Interviewer: What is the target, and where does the binder sit?

Designer: It is a bacterial antibiotic biosynthesis monooxygenase. An 88-residue minibinder lays two helices across a site made of helices, loops and a short stretch of strand. None of these binders has been made or tested, so the structures and binding effects are all predictions.

Interviewer: The target sequence is: MNDGTESPFRDLGLNGRKSKAPLGIGVLEVAILNVKAGLSADFEKAFNEAQKIISSMDGYISHQLKKCIEEADKYILLVNWETLEAHTEGFRGSEAYQDWKKLLHHFYDPFPTVEHYITP

The starting binder is: LPLAELAQAIEALDELLEAMQQEIDAAIRQLLQQGNGGQGARQQRQNIRRLKRRYYRYYRRYNRLLDEYYRRLRRRRARSGRRRRYSQ

Predicted starting complex, target first:
């Protein structure tokens, strides 16, 4: 990434030409994922396929899946969107989202609460 | 319930959960547009918490039905023929 001049990630020192939502503000989607015991390897394989879906969506910027050191079968999913609506209306309203659900949602117990964060 | 009717109940709950999610998302959008201070924002945050609590409660029911559905699929396959276990 280049210097931060045009990106909603300017505070991170990024200078990407990726985000250009003039009236929207970048949003970080955060979900803590508790995967059913014994299914983490299968979950990770499914996520490798599913991430191709979310990364193709309009308004998607980037994502990270991280595994918790302290607890087995626990992850955090971080997704950067150009706007709240890119996630909540674009992705969630798409046929692609149905494929995402089919691949991933059966792994979770409990189902994660999703939160959205903005630069203060 | 027969397996097909259980699948239909699961689908109906999925649709209800999607509608509830849309209500939550709209409330979040309004809160973002209003800013984070004042009485209106405080009330909207309380409303979002209430909506999420209801959503989570229904999601637990959805998960229980889904677990039962897959349990029945495993039993059906063990006895005879079978269909795909994740039929929408």
């Amino acid at each position: 990434m280049n210097d931060g001049t045009e990106s909603p990630f300017r505070d991170l020192g990024l200078n990407g030409r990726k985000s250009k939502a003039p009236l929207g503000i970048g949003v970080l989607e955060v979900a803590i994922l508790n995967v059913k015991a014994g299914l983490s390897a299968d979950f990770e394989k499914a996520f490798n396929e599913a991430q191709k879906i979310i990364s193709s969506m309009d308004g998607y910027i980037s994502h990270q899946l991280k595994k918790c050191i302290e607890e087995a079968d626990k992850y955090i999913l971080l997704v950067n969107w150009e706007t709240l609506e890119a996630h909540t209306e674009g992705f969630r309203g798409s046929e692609a989202y149905q494929d995402w659900k089919k691949l991933l949602h059966h792994f979770y117990d409990p189902f994660p609460t999703v939160e959205h964060y903005i630069t203060p | 319930l027969p397996l097909a009717e259980l699948a239909q109940a699961i689908e109906a709950l999925d649709e209800l959960l999607e509608a509830m999610q849309q209500e939550i998302d709209a409330a979040i959008r309004q809160l973002l547009q209003q800013g984070n201070g004042g009485q209106g924002a405080r009330q909207q945050r309380q409303n979002i918490r209430r909506l999420k609590r209801r959503y989570y409660r229904y999601y637990r029911r959805y998960n229980r039905l889904l677990d039962e559905y897959y349990r029945r699929l495993r039993r059906r396959r063990a006895r005879s023929g079978r269909r795909r276990r994740y039929s929408q």

What happens with Ile28 to Ala and Tyr59 to Met in the binder?

Designer: Ile28, in the first helix, rests on target Leu84, and Tyr59, in the second, on target Phe111. The pair is predicted to weaken binding greatly, and no reliable pose emerges. Trimming hydrophobic contacts on both helices probably costs too much.

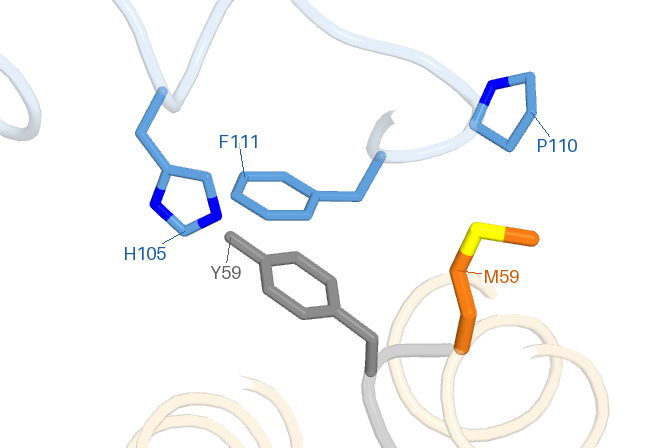
Tyr59 to Met, with the old side chain gray, the new one orange, and target His105, Pro110 and Phe111 blue. Only one of the repeated predictions is pictured each time, with dashes for its possible hydrogen bonds; the text goes by what most predictions agree on, which may be fewer bonds.

Interviewer: And Tyr56 to Gln with Leu66 to Phe?

Designer: Both are in the second helix, where Tyr56 grazes target Phe111 and Leu66 has no lasting contact. This design is predicted to strengthen binding and becomes the current lead, the base for further swaps. Gln56 hydrogen bonds to the backbone of Phe111, while Phe66 lies against target His106. Either contact could explain the gain.

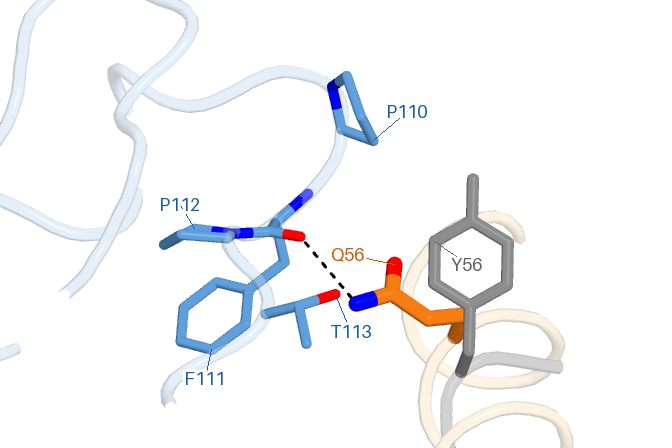
Tyr56 to Gln, beside target Pro110 through Thr113.

Interviewer: What about Asp14 to Glu and Lys52 to Tyr?

Designer: Asp14 forms a salt bridge with target Lys101, and Lys52 hydrogen bonds to the backbone of target Val114. Binding is predicted to weaken. Tyr52 keeps that bond and adds packing against target Thr113, but Glu14 loses the bridge, and binder Asn63 loses its backbone bond to target Tyr108. The bridge may depend on length as well as charge.

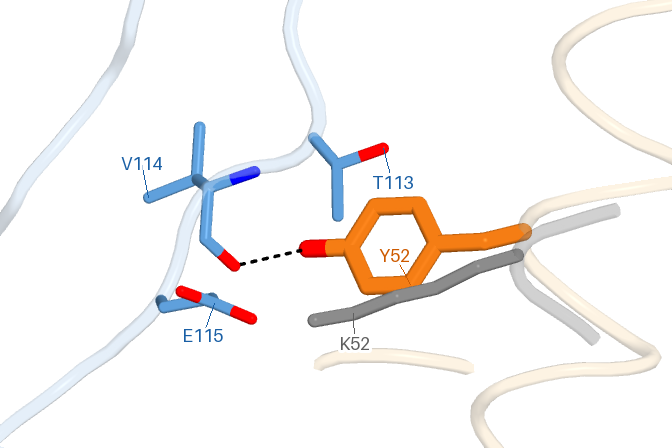
Lys52 to Tyr, near target Thr113, Val114 and Glu115.

Interviewer: Glu18 to Asn with Tyr59 to Leu?

Designer: Glu18 hydrogen bonds to target Gln98 and pairs with target Lys101. Tyr59 meets the target's Phe111 and bonds to its His105 backbone. The prediction is much weaker binding, with no dependable placement. Losing the ring may matter, though a salt bridge goes too.

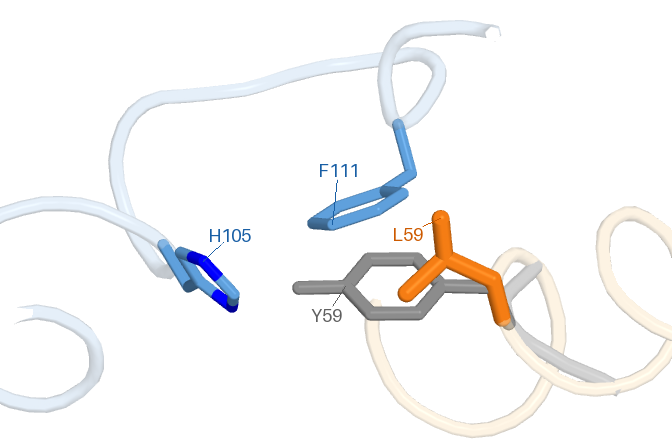
Tyr59 to Leu, overlaid on the earlier design's pose, with target His105 and Phe111.

Interviewer: How do Asn63 to His and Asp67 to Ser fare?

Designer: Asn63 bonds to the backbone of target Tyr108, and Asp67 makes a salt bridge with target Lys36. These swaps are predicted to weaken binding. His63 keeps the backbone bond and touches target Lys36, Tyr108 and Asp109, and both new residues hydrogen bond to Lys36. Those additions may not repay the lost charge pair.

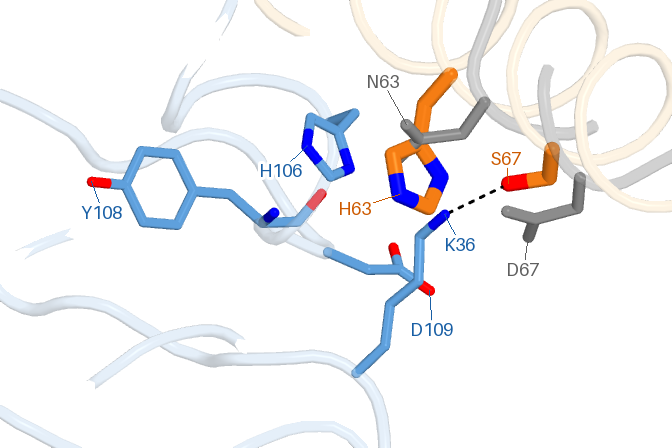
Asn63 to His and Asp67 to Ser, with target Lys36, His106, Tyr108 and Asp109.

Interviewer: Asp14 to Ser with Leu32 to Val?

Designer: Asp14 pairs with target Lys101, while Leu32, farther along the first helix, lies against target Leu84 and Ile118. Predicted binding weakens. Ser14 has no stable partner, Val32 only brushes Leu84, and the binder shifts. The missing salt bridge is a plausible cause.

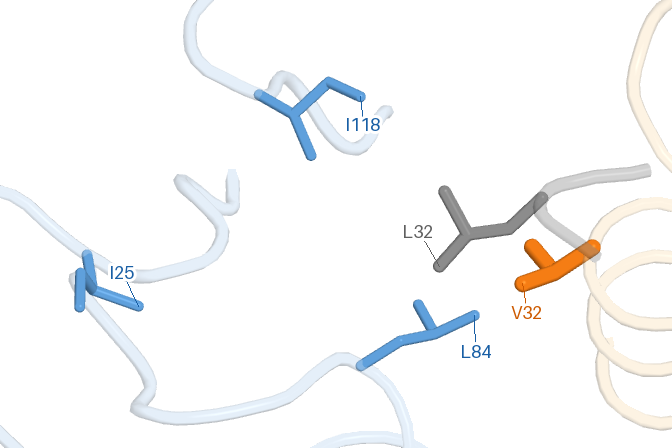
Leu32 to Val, near target Ile25, Leu84 and Ile118.

Interviewer: What of Asp25 to Glu and Tyr59 to Phe?

Designer: Asp25 sits against target Thr88 and Arg92, forming a salt bridge with the arginine. Tyr59 contacts the target's Phe111 and His105 backbone. Together the swaps are predicted to weaken binding. Glu25 keeps the same contacts, and Phe59 keeps its packing but loses the hydrogen bond. Binder Arg29 and Asn63 actually gain contacts, so the cause is unclear.

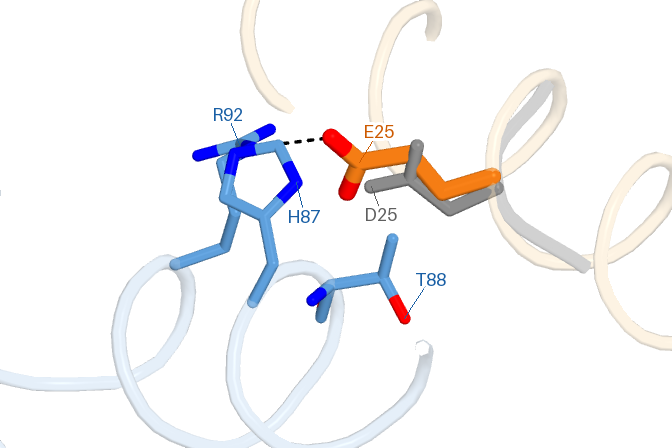
Asp25 to Glu, with target His87, Thr88 and Arg92.

Interviewer: And Gln56 to Asn with Phe66 to Leu?

Designer: Gln56 bonds to the backbone of target Phe111, and Phe66 leans on target His106. Weaker binding is predicted. Leu66 still reaches His106, but Asn56 merely skims target Thr113, probably being too short for the backbone bond. Binder Asn63 also trades its bond to target Tyr108 for bonds to target Lys36 and Asp109.

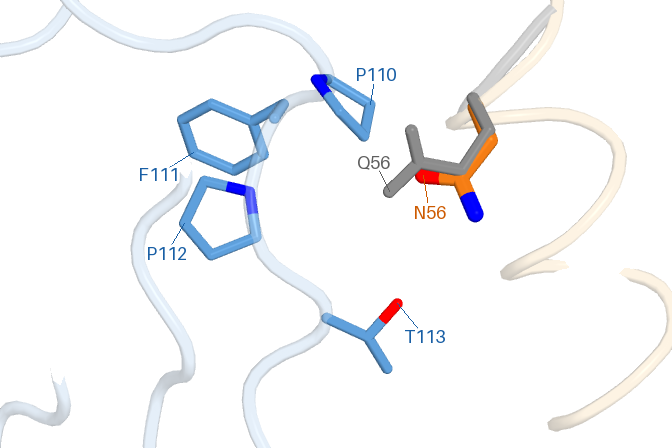
Gln56 to Asn, beside target Pro110 through Thr113.

Interviewer: Leu32 to Val with Tyr59 to Phe?

Designer: Leu32 touches target Leu84 and Ile118, and Tyr59 engages the target's Phe111 and His105 backbone. This combination is predicted to strengthen binding and becomes the current lead. Val32 hardly reaches Leu84, but Phe59 nestles against both His105 and Phe111. Binder Arg29 adds contacts with target Thr88 and Glu89, and binder Asn63 bonds to target Lys36. The helices may settle more favorably. Each swap also appears in a losing pair, so its companion seems to matter.

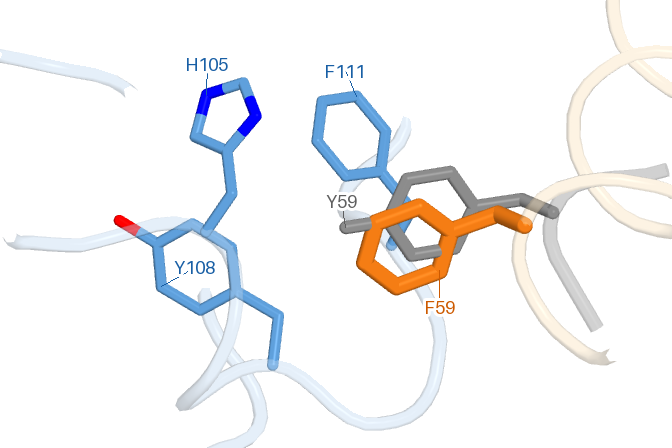
Tyr59 to Phe, among target His105, Tyr108 and Phe111.

Interviewer: What happens with Glu18 to Gln and Asp67 to Ala?

Designer: Glu18 bonds to target Gln98 and pairs with target Lys101, while Asp67 pairs with target Lys36. The design is predicted to weaken binding. Gln18 retains the Gln98 bond, Ala67 makes no lasting contact, and binder Ile28 and Arg29 lose contacts too. Removing both salt bridges is the likely cost.

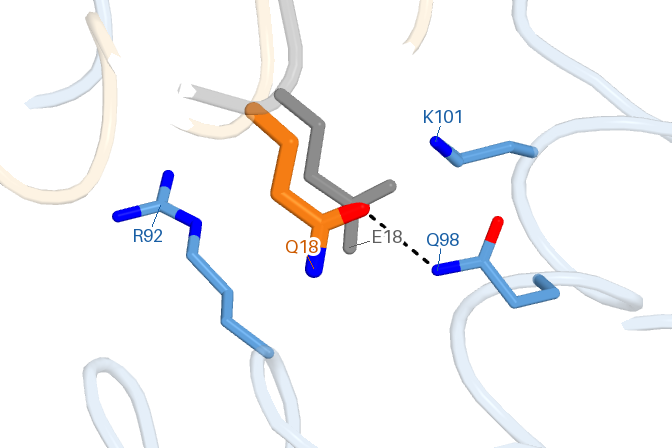
Glu18 to Gln, with target Arg92, Gln98 and Lys101.

Interviewer: And Glu18 to Gln with Tyr62 to Trp?

Designer: Glu18 has those same partners, and Tyr62, in the second helix, has no regular one. Here binding is predicted to strengthen, and both swaps join the current lead. Gln18 bonds to target Gln98 and Trp62 reaches target His106, although binder Arg29 loses contact with target Glu85 and Thr88. The larger ring plausibly supplies the gain, and unlike the previous design, this one keeps Asp67.

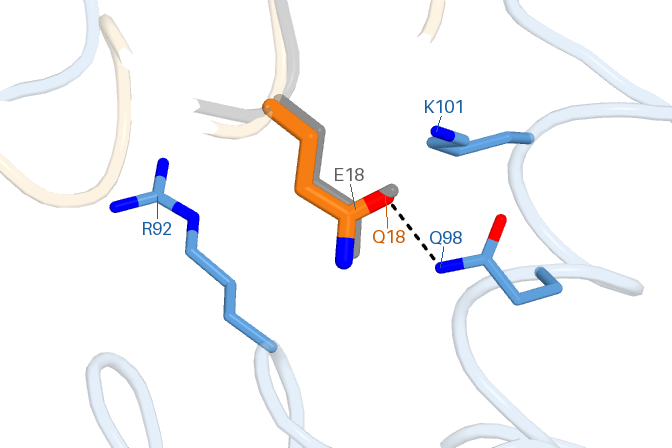
Glu18 to Gln, near target Arg92, Gln98 and Lys101.

Interviewer: Lys52 to Glu with Ser87 to Leu?

Designer: Lys52 bonds to the backbone of target Val114, while Ser87, in the binder's tail, has no settled contact. The pair is predicted to strengthen binding, making this the current lead. Glu52 only brushes target Thr113 and Val114, Leu87 stays unengaged, and binder Arg29 regains target Glu85 and Thr88. An acid might ease repulsion within this arginine-rich helix, but the swapped residues' contacts don't explain the gain.

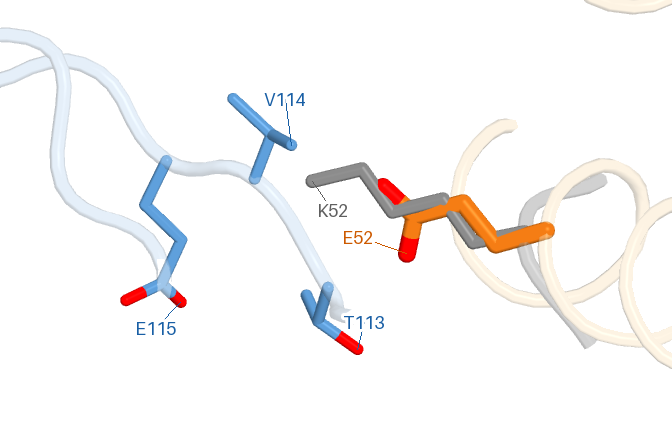
Lys52 to Glu, beside target Thr113, Val114 and Glu115.

Interviewer: How about Ile28 to Asp and Tyr55 to Val?

Designer: Ile28 rests on target Leu84, and Tyr55 on target Phe111. These swaps are predicted to weaken binding. Val55 still meets Phe111, but Asp28 loses hold of Leu84. A carboxylate probably suits that nonpolar neighbor poorly, and valine offers less surface than a ring.

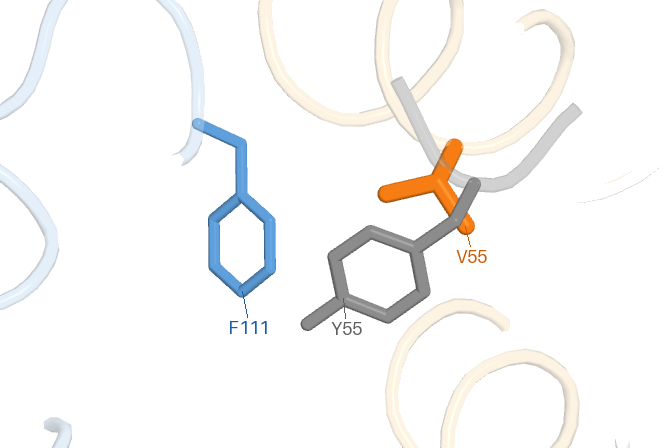
Tyr55 to Val, with target Phe111.

Interviewer: Gln18 to Asp with Phe59 to Tyr?

Designer: In the current lead, Gln18 hydrogen bonds to target Gln98 and Lys101, and Phe59 fits against target His105, Tyr108 and Phe111. Predicted binding is essentially unchanged, so the lead stays. Asp18 keeps the Gln98 bond and forms a salt bridge with Lys101. Tyr59 keeps Phe111 but exchanges its other packing for backbone bonds to His105 and Tyr108. The trades may be neutral or may cancel.

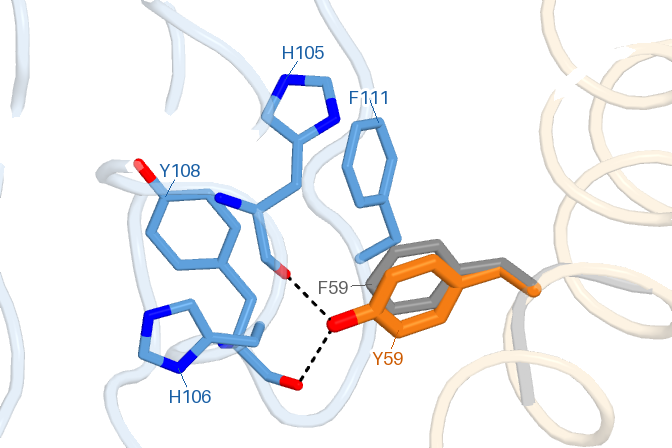
Phe59 to Tyr, among target His105, His106, Tyr108 and Phe111.

Interviewer: What about Arg29 to Val and Phe66 to Leu?

Designer: Arg29 lies along target Glu85 and Glu89, pairs with the latter and bonds to target Thr88. Phe66 rests on target His106. The prediction is weaker binding. Val29 touches target Leu84 instead, and Leu66 scarcely reaches His106, though binder Asn63 now meets it. Losing the polar network, the ring's packing or both could be responsible.

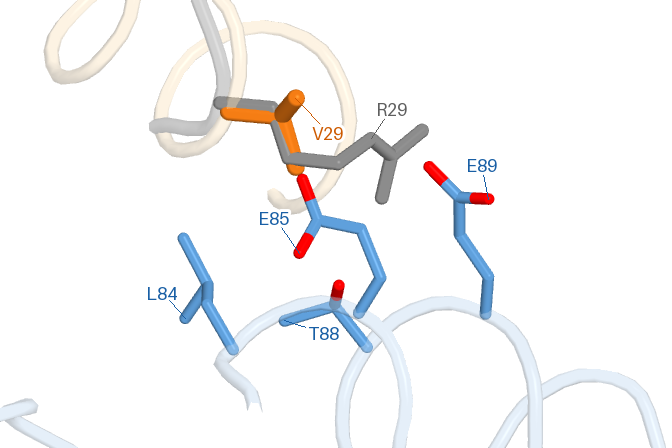
Arg29 to Val, with target Leu84, Glu85, Thr88 and Glu89.

Interviewer: Ile28 to Val with Phe59 to Lys?

Designer: Ile28 contacts target Leu84, and Phe59 sits among target His105, Tyr108 and Phe111. This design is predicted to weaken binding. Val28 just grazes Leu84, and binder Arg29 loses its bond to target Thr88. Lys59 bonds to His105 and touches Phe111 but misses Tyr108. A flexible, charged chain probably fills this aromatic patch less well.

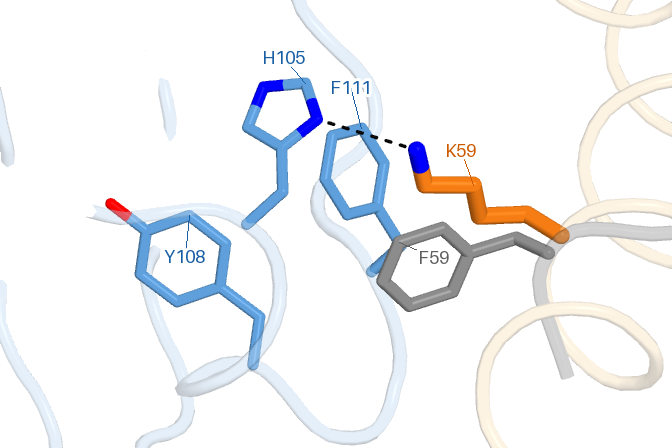
Phe59 to Lys, near target His105, Tyr108 and Phe111.

Interviewer: And Gln56 to Met with Phe59 to Tyr?

Designer: Gln56 lies against target Phe111 and bonds to its backbone, while Phe59 occupies the same aromatic patch. Binding is predicted to weaken sharply. Met56 only skims target Phe111 and Thr113, Tyr59 bonds to the backbone of target His105 and Tyr108, and binder Ile28 and Arg29 lose contacts. Since Tyr59 is tolerated alongside Asp18, suspicion falls on methionine, whose side chain cannot replace glutamine's hydrogen bond.

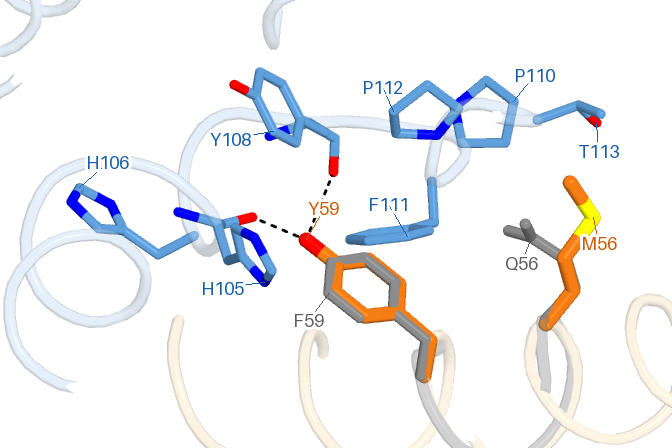
Phe59 to Tyr and Gln56 to Met, with target His105, Tyr108, Phe111 and Thr113.

Interviewer: Which design comes out best overall?

Designer: The one carrying Glu18 to Gln, Leu32 to Val, Lys52 to Glu, Tyr56 to Gln, Tyr59 to Phe, Tyr62 to Trp, Leu66 to Phe and Ser87 to Leu. It is predicted to bind far more strongly than the start, with a confidently modelled interface.

Its sequence is: LPLAELAQAIEALDELLQAMQQEIDAAIRQLVQQGNGGQGARQQRQNIRRLERRYQRYFRRWNRLFDEYYRRLRRRRARSGRRRRYLQ

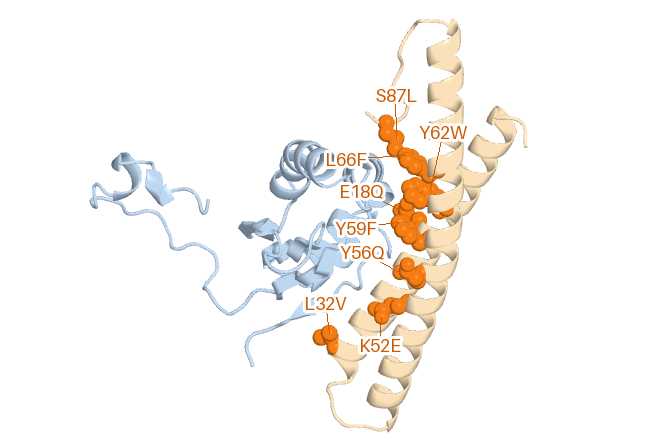
The whole final complex, with the target pale blue, the binder pale orange and side chains that differ from the start as orange spheres.

Interviewer: So what does this target want from a binder?

Designer: The swaps come in pairs, so individual preferences are inferences. On the binder's second helix, the predictions favor rings against the target's rings: Tyr55 on Phe111, Phe59 among His105, Tyr108 and Phe111, Trp62 on His105 and His106, and Phe66 on His106. Tyrosine can also serve at 59. Between these, they favor amides that reach the target's backbone, with binder Gln56 bonding to Phe111 and binder Asn63 to Tyr108.

Around that center, they favor complementary charges. Binder Asp14, Asp25 and Asp67 pair with target Lys101, Arg92 and Lys36, respectively, and binder Arg29 and Arg49 with target Glu89 and Glu115. Binder Ile28 supplies nonpolar bulk against target Leu84. A neutral hydrogen bonder suffices at binder position 18, and position 52 can do without its backbone bond.

The predictions argue against removing the binder's ring at 59 or 66, shortening Gln56 or making it nonpolar, shrinking or charging Ile28, and giving up the salt bridges at 14, 29 or 67. Even aspartate to glutamate, at 14 or 25, appears only in designs with weaker predicted binding.